# A minibinder against an Achromobacter YozE family protein

The target was a YozE family protein from Achromobacter, possibly a single domain of it: MKYTEFSQWLGQQRERNDPVGDLARDAFDDKRTYKLRSLAEWLSYLDSVGVGSGDAAALACKKAWAEYEAGLNW

The starting design was a 90-residue minibinder: PNLTFEEGKATTLTIKAGDKTYEAKIVLERDSKNNYFFIILAPEAAENDPEFQKKLKEVEKELREKAKSLNGGIAKGEVYVFYDSNLKAN

The two are predicted to dock like this:
């Protein structure tokens, strides 16, 4: 299965000791996340598995996408 | 302001706070309900700088108004602020 650029970037964050690191480790174990291509798709997927918009994982997802997009535009 | 926002693309905003200059990243995003919102990433060092915080509040206000306008005035504009140590990593 081919990784999206975001999923590849997120996989590199697995050693972090913060919520983005927690998200990265969880996403590594969930191959359904590999095909998600936008923050909107990620937030919709998280909602579908019981993670609401105010939950720590959804906030971490917003931060991760912003970091990813900022890193690509340096 | 001449800043142009493209969904999913970071825009750099330079904020001068006293003798220090910080670079924040602003990203325009859309949620699963098709509502636009902004994310601001700021350097971790800026979190404890009160001059930065004052200017950040003005930026947040402007972006909330912008997001509300993009949503046609129906949904309230949201702005999320995160502090990020990775902006200092290199």
């Amino acid at each position: 299965m081919k990784y999206t650029e975001f999923s590849q970037w997120l996989g590199q964050q697995r050693e972090r000791n913060d919520p983005v690191g927690d998200l990265a480790r969880d996403a590594f174990d969930d191959k359904r996340t590999y095909k998600l291509r936008s923050l909107a798709e990620w937030l919709s997927y998280l909602d579908s598995v019981g993670v609401g918009s105010g939950d720590a994982a959804a906030l971490a997802c917003k931060k991760a996408w912003a970091e990813y997009e900022a890193g690509l535009n340096w | 302001p001449n800043l142009t926002f493209e969904e999913g693309k970071a825009t750099t905003l330079t904020i001068k706070a006293g003798d220090k200059t910080y670079e924040a990243k602003i990203v325009l995003e859309r949620d699963s309900k098709n509502n636009y919102f902004f994310i601001i990433l700021a350097p971790e060092a800026a979190e404890n700088d009160p001059e930065f915080q004052k200017k950040l509040k003005e930026v947040e206000k402007e972006l909330r108004e912008k997001a509300k306008s993009l949503n046609g005035g129906i949904a309230k504009g949201e702005v999320y602020v995160f502090y990020d140590s990775n902006l200092k990593a290199n």

The site centred on the target's helix from Leu59 to Ala70, with Leu39 and Ser44 contributing from another helical stretch. The binder met it with strands 2, 3 and 4 and nearby loops. Nothing was measured at the bench; all structures and effects on binding were computed.

Each mutant was made from the parent, meaning the best design up to that point, and every change was in the binder.

## The loops and the face of the sheet

With Ala10Tyr and Ser32His together, the binder was predicted to bind far less avidly. The small original loop residues had rested against target Ala70 and Ser44, respectively, and the mutant could not be placed reliably on the target. One or both rings may have been too bulky, but their effects could not be separated.

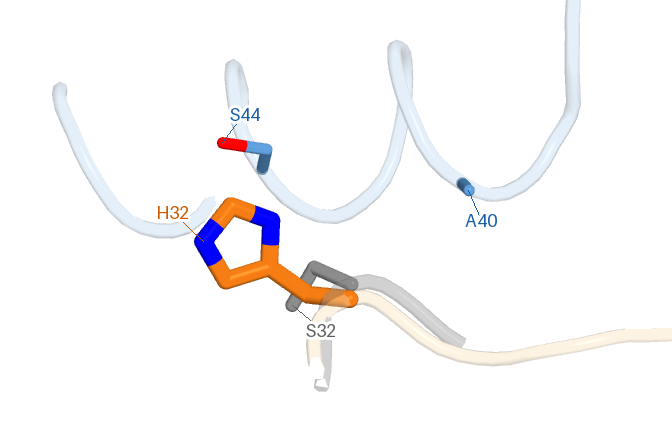
Ser32His laid onto the parent's pose near target Ala40 and Ser44, with the old side chain gray, the new one orange and target residues blue. Dashes in these pictures mark polar contacts in a single prediction; the text goes by what most predictions agree on, which may be fewer bonds.

Phe82Gln was expected to lower affinity sharply. From strand 4, the phenyl ring had lain against target Leu59, Lys62 and Lys63; with glutamine, no convincing binding mode emerged. Lysines offer hydrocarbon stems beneath their charged tips, so this patch was probably too greasy for a polar amide.

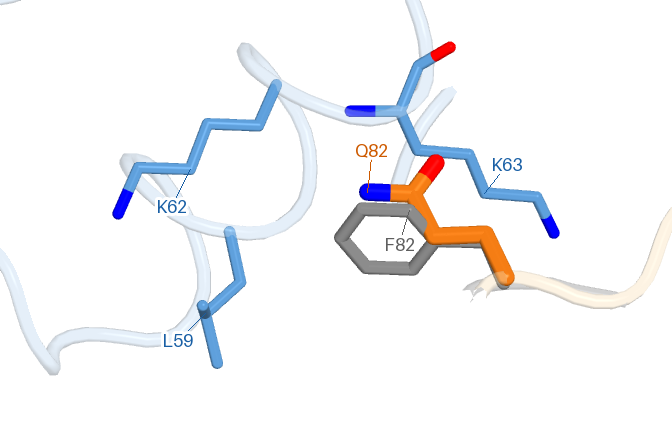
Phe82Gln laid onto the parent's pose, with target Leu59, Lys62 and Lys63.

As I read the prediction, Lys25Arg was a non-event for binding. On strand 2, arginine kept lysine's contact with target Ala70 and added a hydrogen bond to its backbone, while binder Tyr80 lost its hydrogen bond to target Lys62. The two may have cancelled, and the starting design remained the parent.

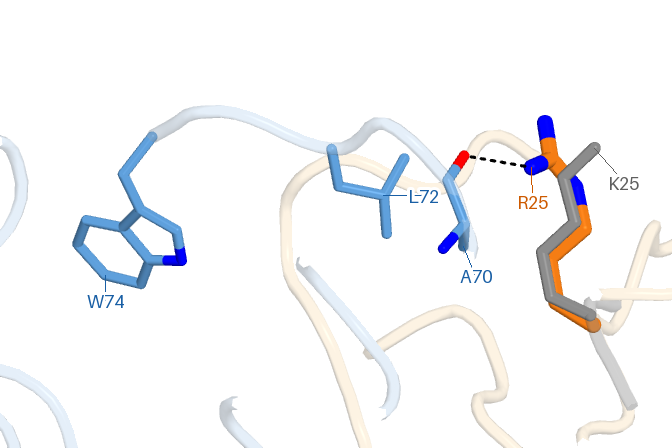
Lys25Arg with target Ala70, Leu72 and Trp74.

For the Phe82Met mutant, computed affinity fell far below the parent's. Where the ring had covered target Leu59, Lys62 and Lys63, methionine left no trustworthy complex to inspect. I inferred that hydrophobicity alone was insufficient, and that a broad, rigid side chain mattered.

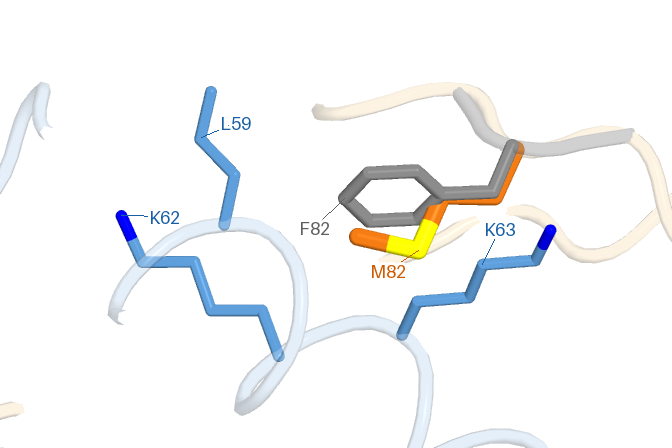
Phe82Met superposed on the parent's pose, beside target Leu59, Lys62 and Lys63.

Leu41Trp was classed by the prediction as strongly affinity-lowering. The strand 3 leucine had sat against target Ala66 and Glu67, whereas the mutant's position on the target was uncertain. An indole probably needed more room than there was between sheet and helix.

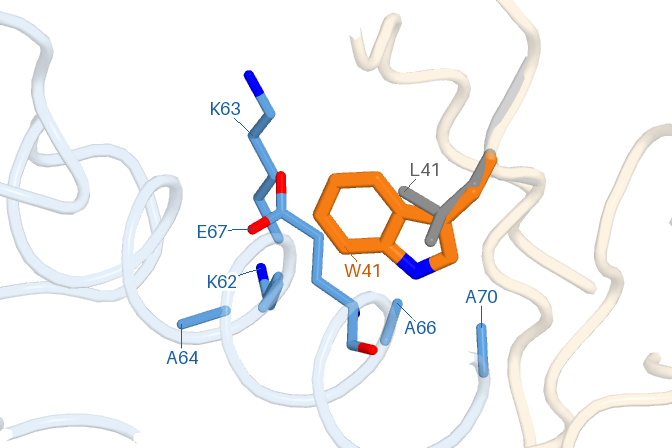
Leu41Trp laid onto the parent's pose, with target residues including Lys63, Ala66, Glu67 and Ala70.

## The target's C-terminal tail and the rim of the site

With Asn86Lys, the modelled binder bound more avidly. The loop asparagine had made no steady contact, but lysine reached target Trp74, and a long cationic chain generally suits an indole. That presumably outweighed the loss of the hydrogen bond between binder Tyr80 and target Lys62. This mutant became the parent.

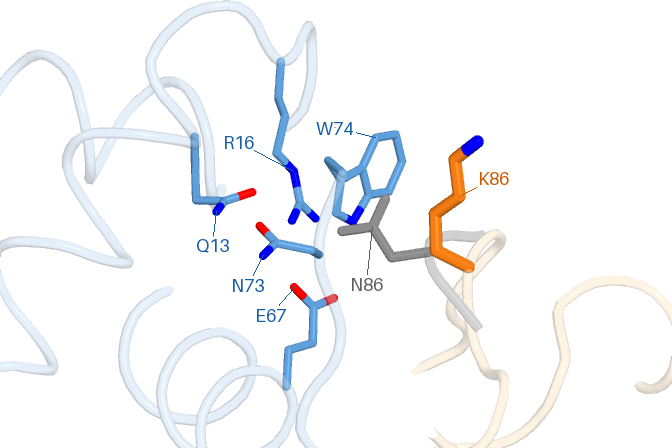
Asn86Lys with target Gln13, Arg16, Glu67, Asn73 and Trp74.

Ser32Glu with Asp84Thr was expected to raise affinity. Glutamate lay against target Leu43 and Ser44, as serine had in the parent. On strand 4, aspartate had pressed against the like-charged target Glu67, whereas threonine only grazed target Glu67, Leu72 and Trp74. Binder Lys86 also gained contact with target Leu72. Relief of repulsion seemed plausible, though neither change was tried alone. Both were carried forward.

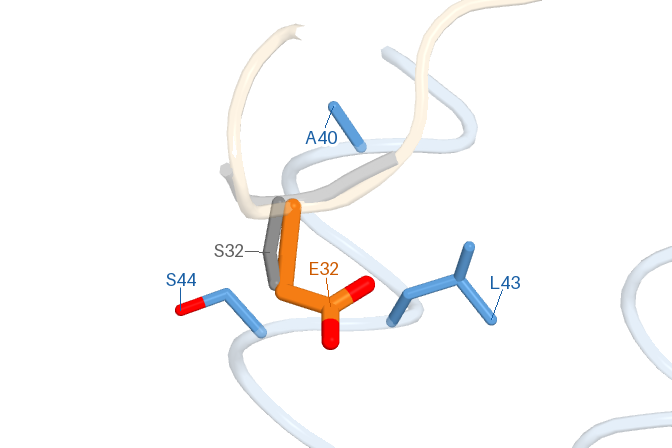
Ser32Glu with target Ala40, Leu43 and Ser44.

To my eye, Ala10Pro with Ser85Asn made no real difference to predicted binding. Proline kept alanine's contact with target Ala70 and added Glu69, and the loop asparagine settled against target Trp74, which serine had only brushed. Binder Val27, however, came away from target Ala66, perhaps offsetting those gains. Neither change was kept.

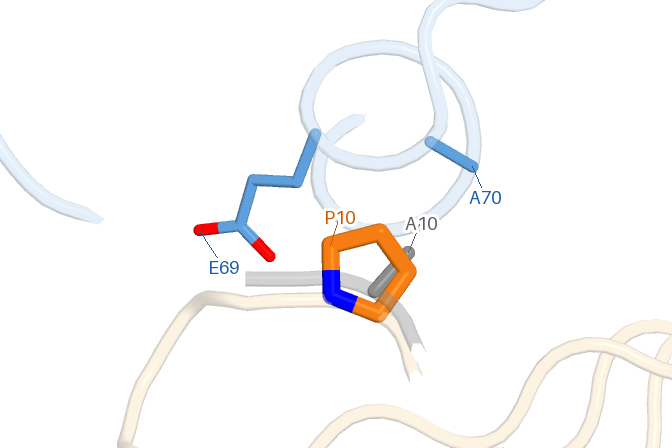
Ala10Pro with target Glu69 and Ala70.

## Along strand 4

For the Phe82Leu mutant, predicted affinity fell. Leucine still met target Lys62 and Lys63 but lost Leu59, suggesting that it could not span the patch as the ring had.

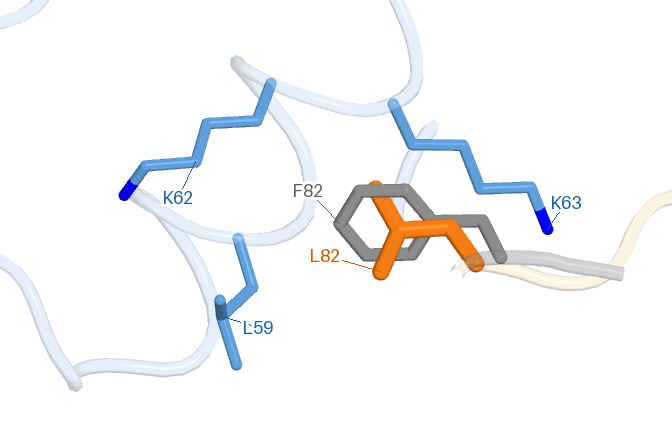
Phe82Leu with target Leu59, Lys62 and Lys63.

Thr84Phe came out of the calculation as affinity-lowering. The ring leaned on target Leu72, which threonine had only skimmed, but binder Lys86 lost target Leu72 and Trp74, and binder Phe82 lost target Leu59. The added bulk apparently won its contact at its neighbours' expense, and threonine stayed.

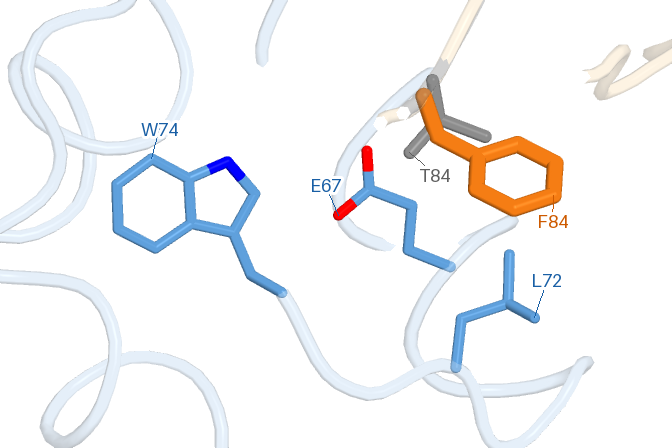
Thr84Phe with target Glu67, Leu72 and Trp74.

With Arg30Met and Tyr83Asp, the binder was predicted to hold the target less tightly. On strand 2, methionine was as marginal to target Leu39 and Ala40 as arginine had been. Tyrosine's backbone hydrogen bond to target Lys63 disappeared, leaving aspartate in slight contact with target Lys63 and Glu67.

Elsewhere, binder Tyr80 regained its hydrogen bond to target Lys62, binder Leu87 met target Glu67, and binder Thr84 replaced Lys86 against target Leu72. I suspected the lost backbone bond and a new carboxylate near target Glu67, but the pairing left the cause open. Both changes were dropped.

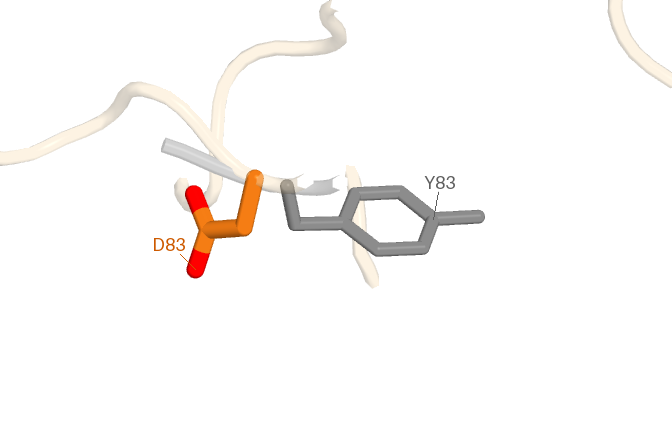
Tyr83Asp, with no target residue near enough to be drawn.

## Around target Leu39 and Leu43

Asp31Asn was expected to leave affinity essentially intact. Either side chain on strand 2 merely brushed target Ala40 and Leu43, so the charge probably had little to do at the interface. The parent stood.

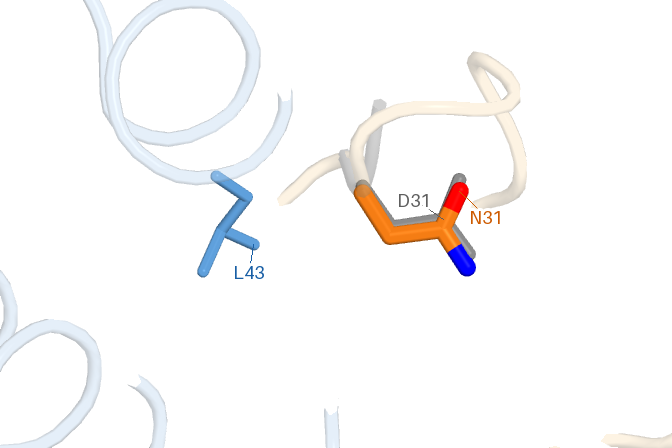
Asp31Asn beside target Leu43.

I read Arg30Ile with Asp31Asn as neutral for computed binding. Arginine had skimmed target Leu39 and Ala40, isoleucine skimmed only the latter, and position 31 kept its faint contacts. Both positions seemed peripheral, and neither change was retained.

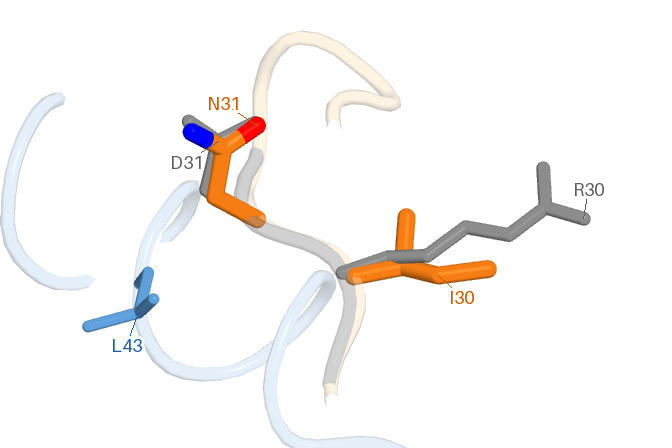
Arg30Ile and Asp31Asn beside target Leu43.

For the Phe37Ile mutant, modelled affinity rose above the parent's. The strand 3 ring had rested on target Leu39 and Lys62, which isoleucine hardly reached, while binder Glu29 gained packing against target Glu69. The contacts did not readily explain the gain, though a smaller, β-branched residue may have suited the strand or let the sheet settle. This became the parent.

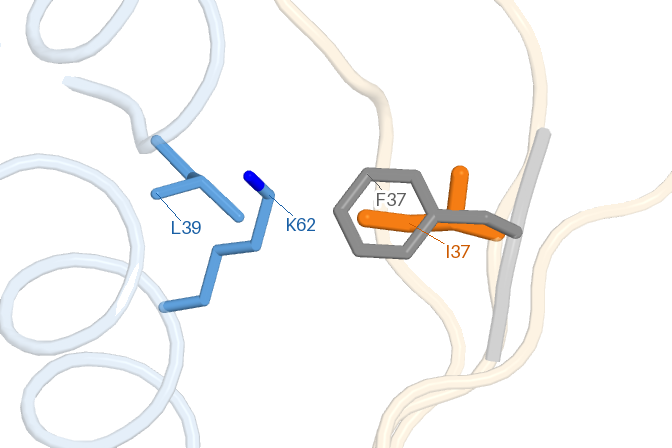
Phe37Ile with target Leu39 and Lys62.

## The target's main helix and its flanks

Gly8Lys with Phe82Val registered as affinity-lowering in the prediction. The loop lysine lay against target Glu69, which glycine had scarcely touched, while valine kept target Leu59 and Lys63 but lost Lys62. The earlier single changes at position 82 pointed to the missing ring, although a cost from replacing glycine could not be excluded. The parent was unchanged.

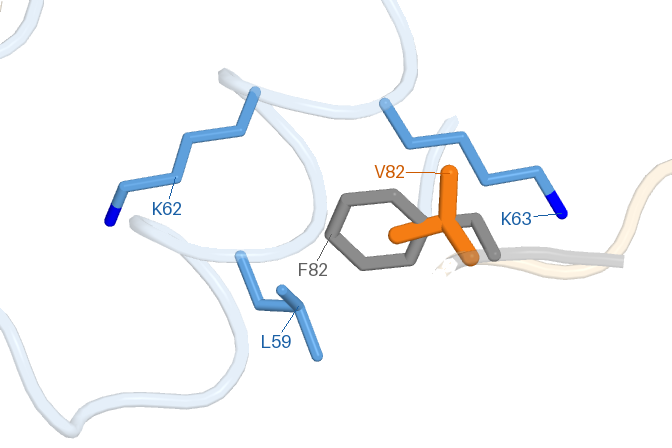
Phe82Val with target Leu59, Lys62 and Lys63.

With Glu32Asp, the binder was predicted to bind much as before. The shorter acid still met target Leu43 and Ser44 and now sat near the like-charged target Asp47, apparently at little cost. Glutamate was kept.

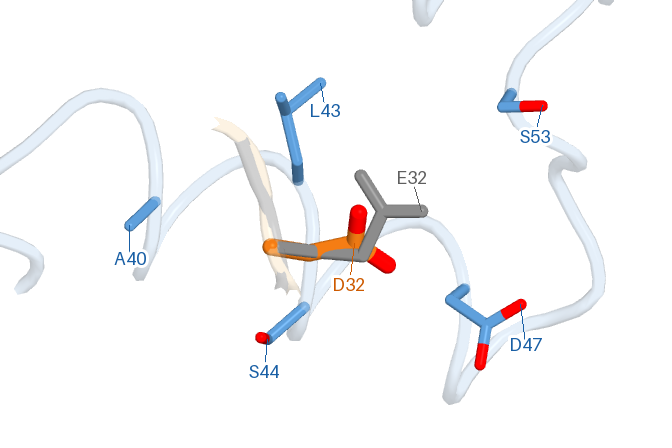
Glu32Asp with target Ala40, Leu43, Ser44, Asp47 and Ser53.

Glu29Arg with Leu41Ile was expected to lower affinity. On strand 2, arginine kept target Leu39 and Glu69, added Trp65, and turned a like-charge pairing with Glu69 into a salt bridge. Isoleucine met target Ala66 and Glu67 just as leucine had. These contacts did not account for the loss, neither change could be blamed alone, and both were discarded.

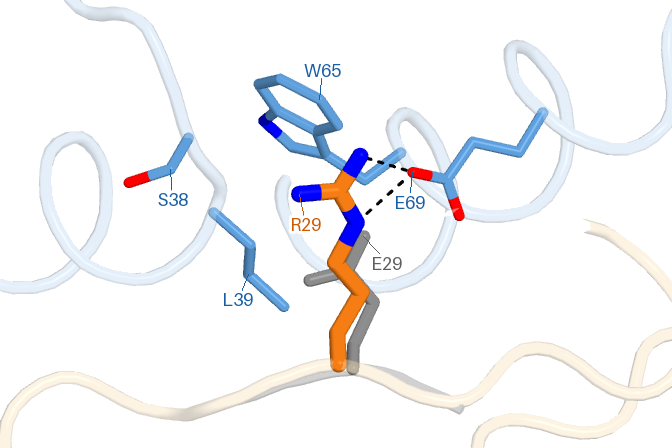
Glu29Arg with target Ser38, Leu39, Trp65 and Glu69.

## The interface as a whole

The best design carried Ser32Glu, Phe37Ile, Asp84Thr and Asn86Lys. It was predicted to bind far better than the start, through a confidently modelled interface.

Its sequence was: PNLTFEEGKATTLTIKAGDKTYEAKIVLERDEKNNYIFIILAPEAAENDPEFQKKLKEVEKELREKAKSLNGGIAKGEVYVFYTSKLKAN

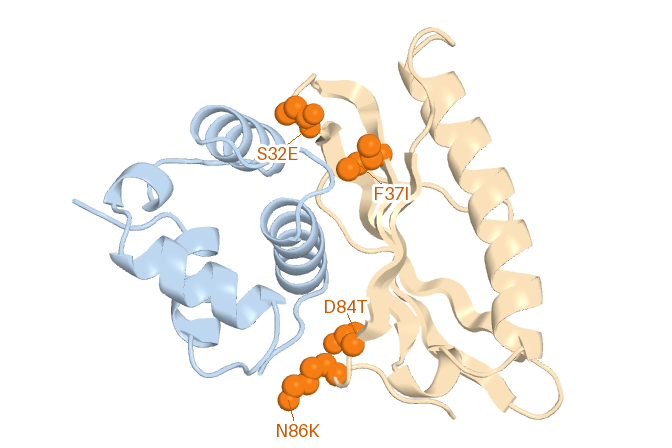
The final complex, with the target pale blue, the binder pale orange and side chains that differ from the start as orange spheres.

The predictions favoured a largely hydrophobic sheet laid along the target's helix. Binder Tyr80 and Phe82 covered target Leu59 and Lys62, binder Val27, Ile39 and Leu41 gathered around target Ala66, and binder Tyr83 made a backbone hydrogen bond to target Lys63. Phenylalanine at 82 was the clearest preference, since every mutant lacking it fared worse, whereas position 37 did better with isoleucine than with a ring.

At the edges, they favoured a long lysine at binder position 86, which finally lay along target Leu72, Asn73 and Trp74, with binder Leu87 also against Leu72. A small, neutral residue at 84 was favoured in combination with an acid at 32, while positions 25, 30 and 31 tolerated some variation.

The changes to avoid were losing the ring at binder position 82, putting large aromatics at 41 or 84 and, less certainly, placing acids near target Glu67 or rings at 10 and 32 together. An added hydrogen bond or salt bridge was no guarantee of better predicted binding.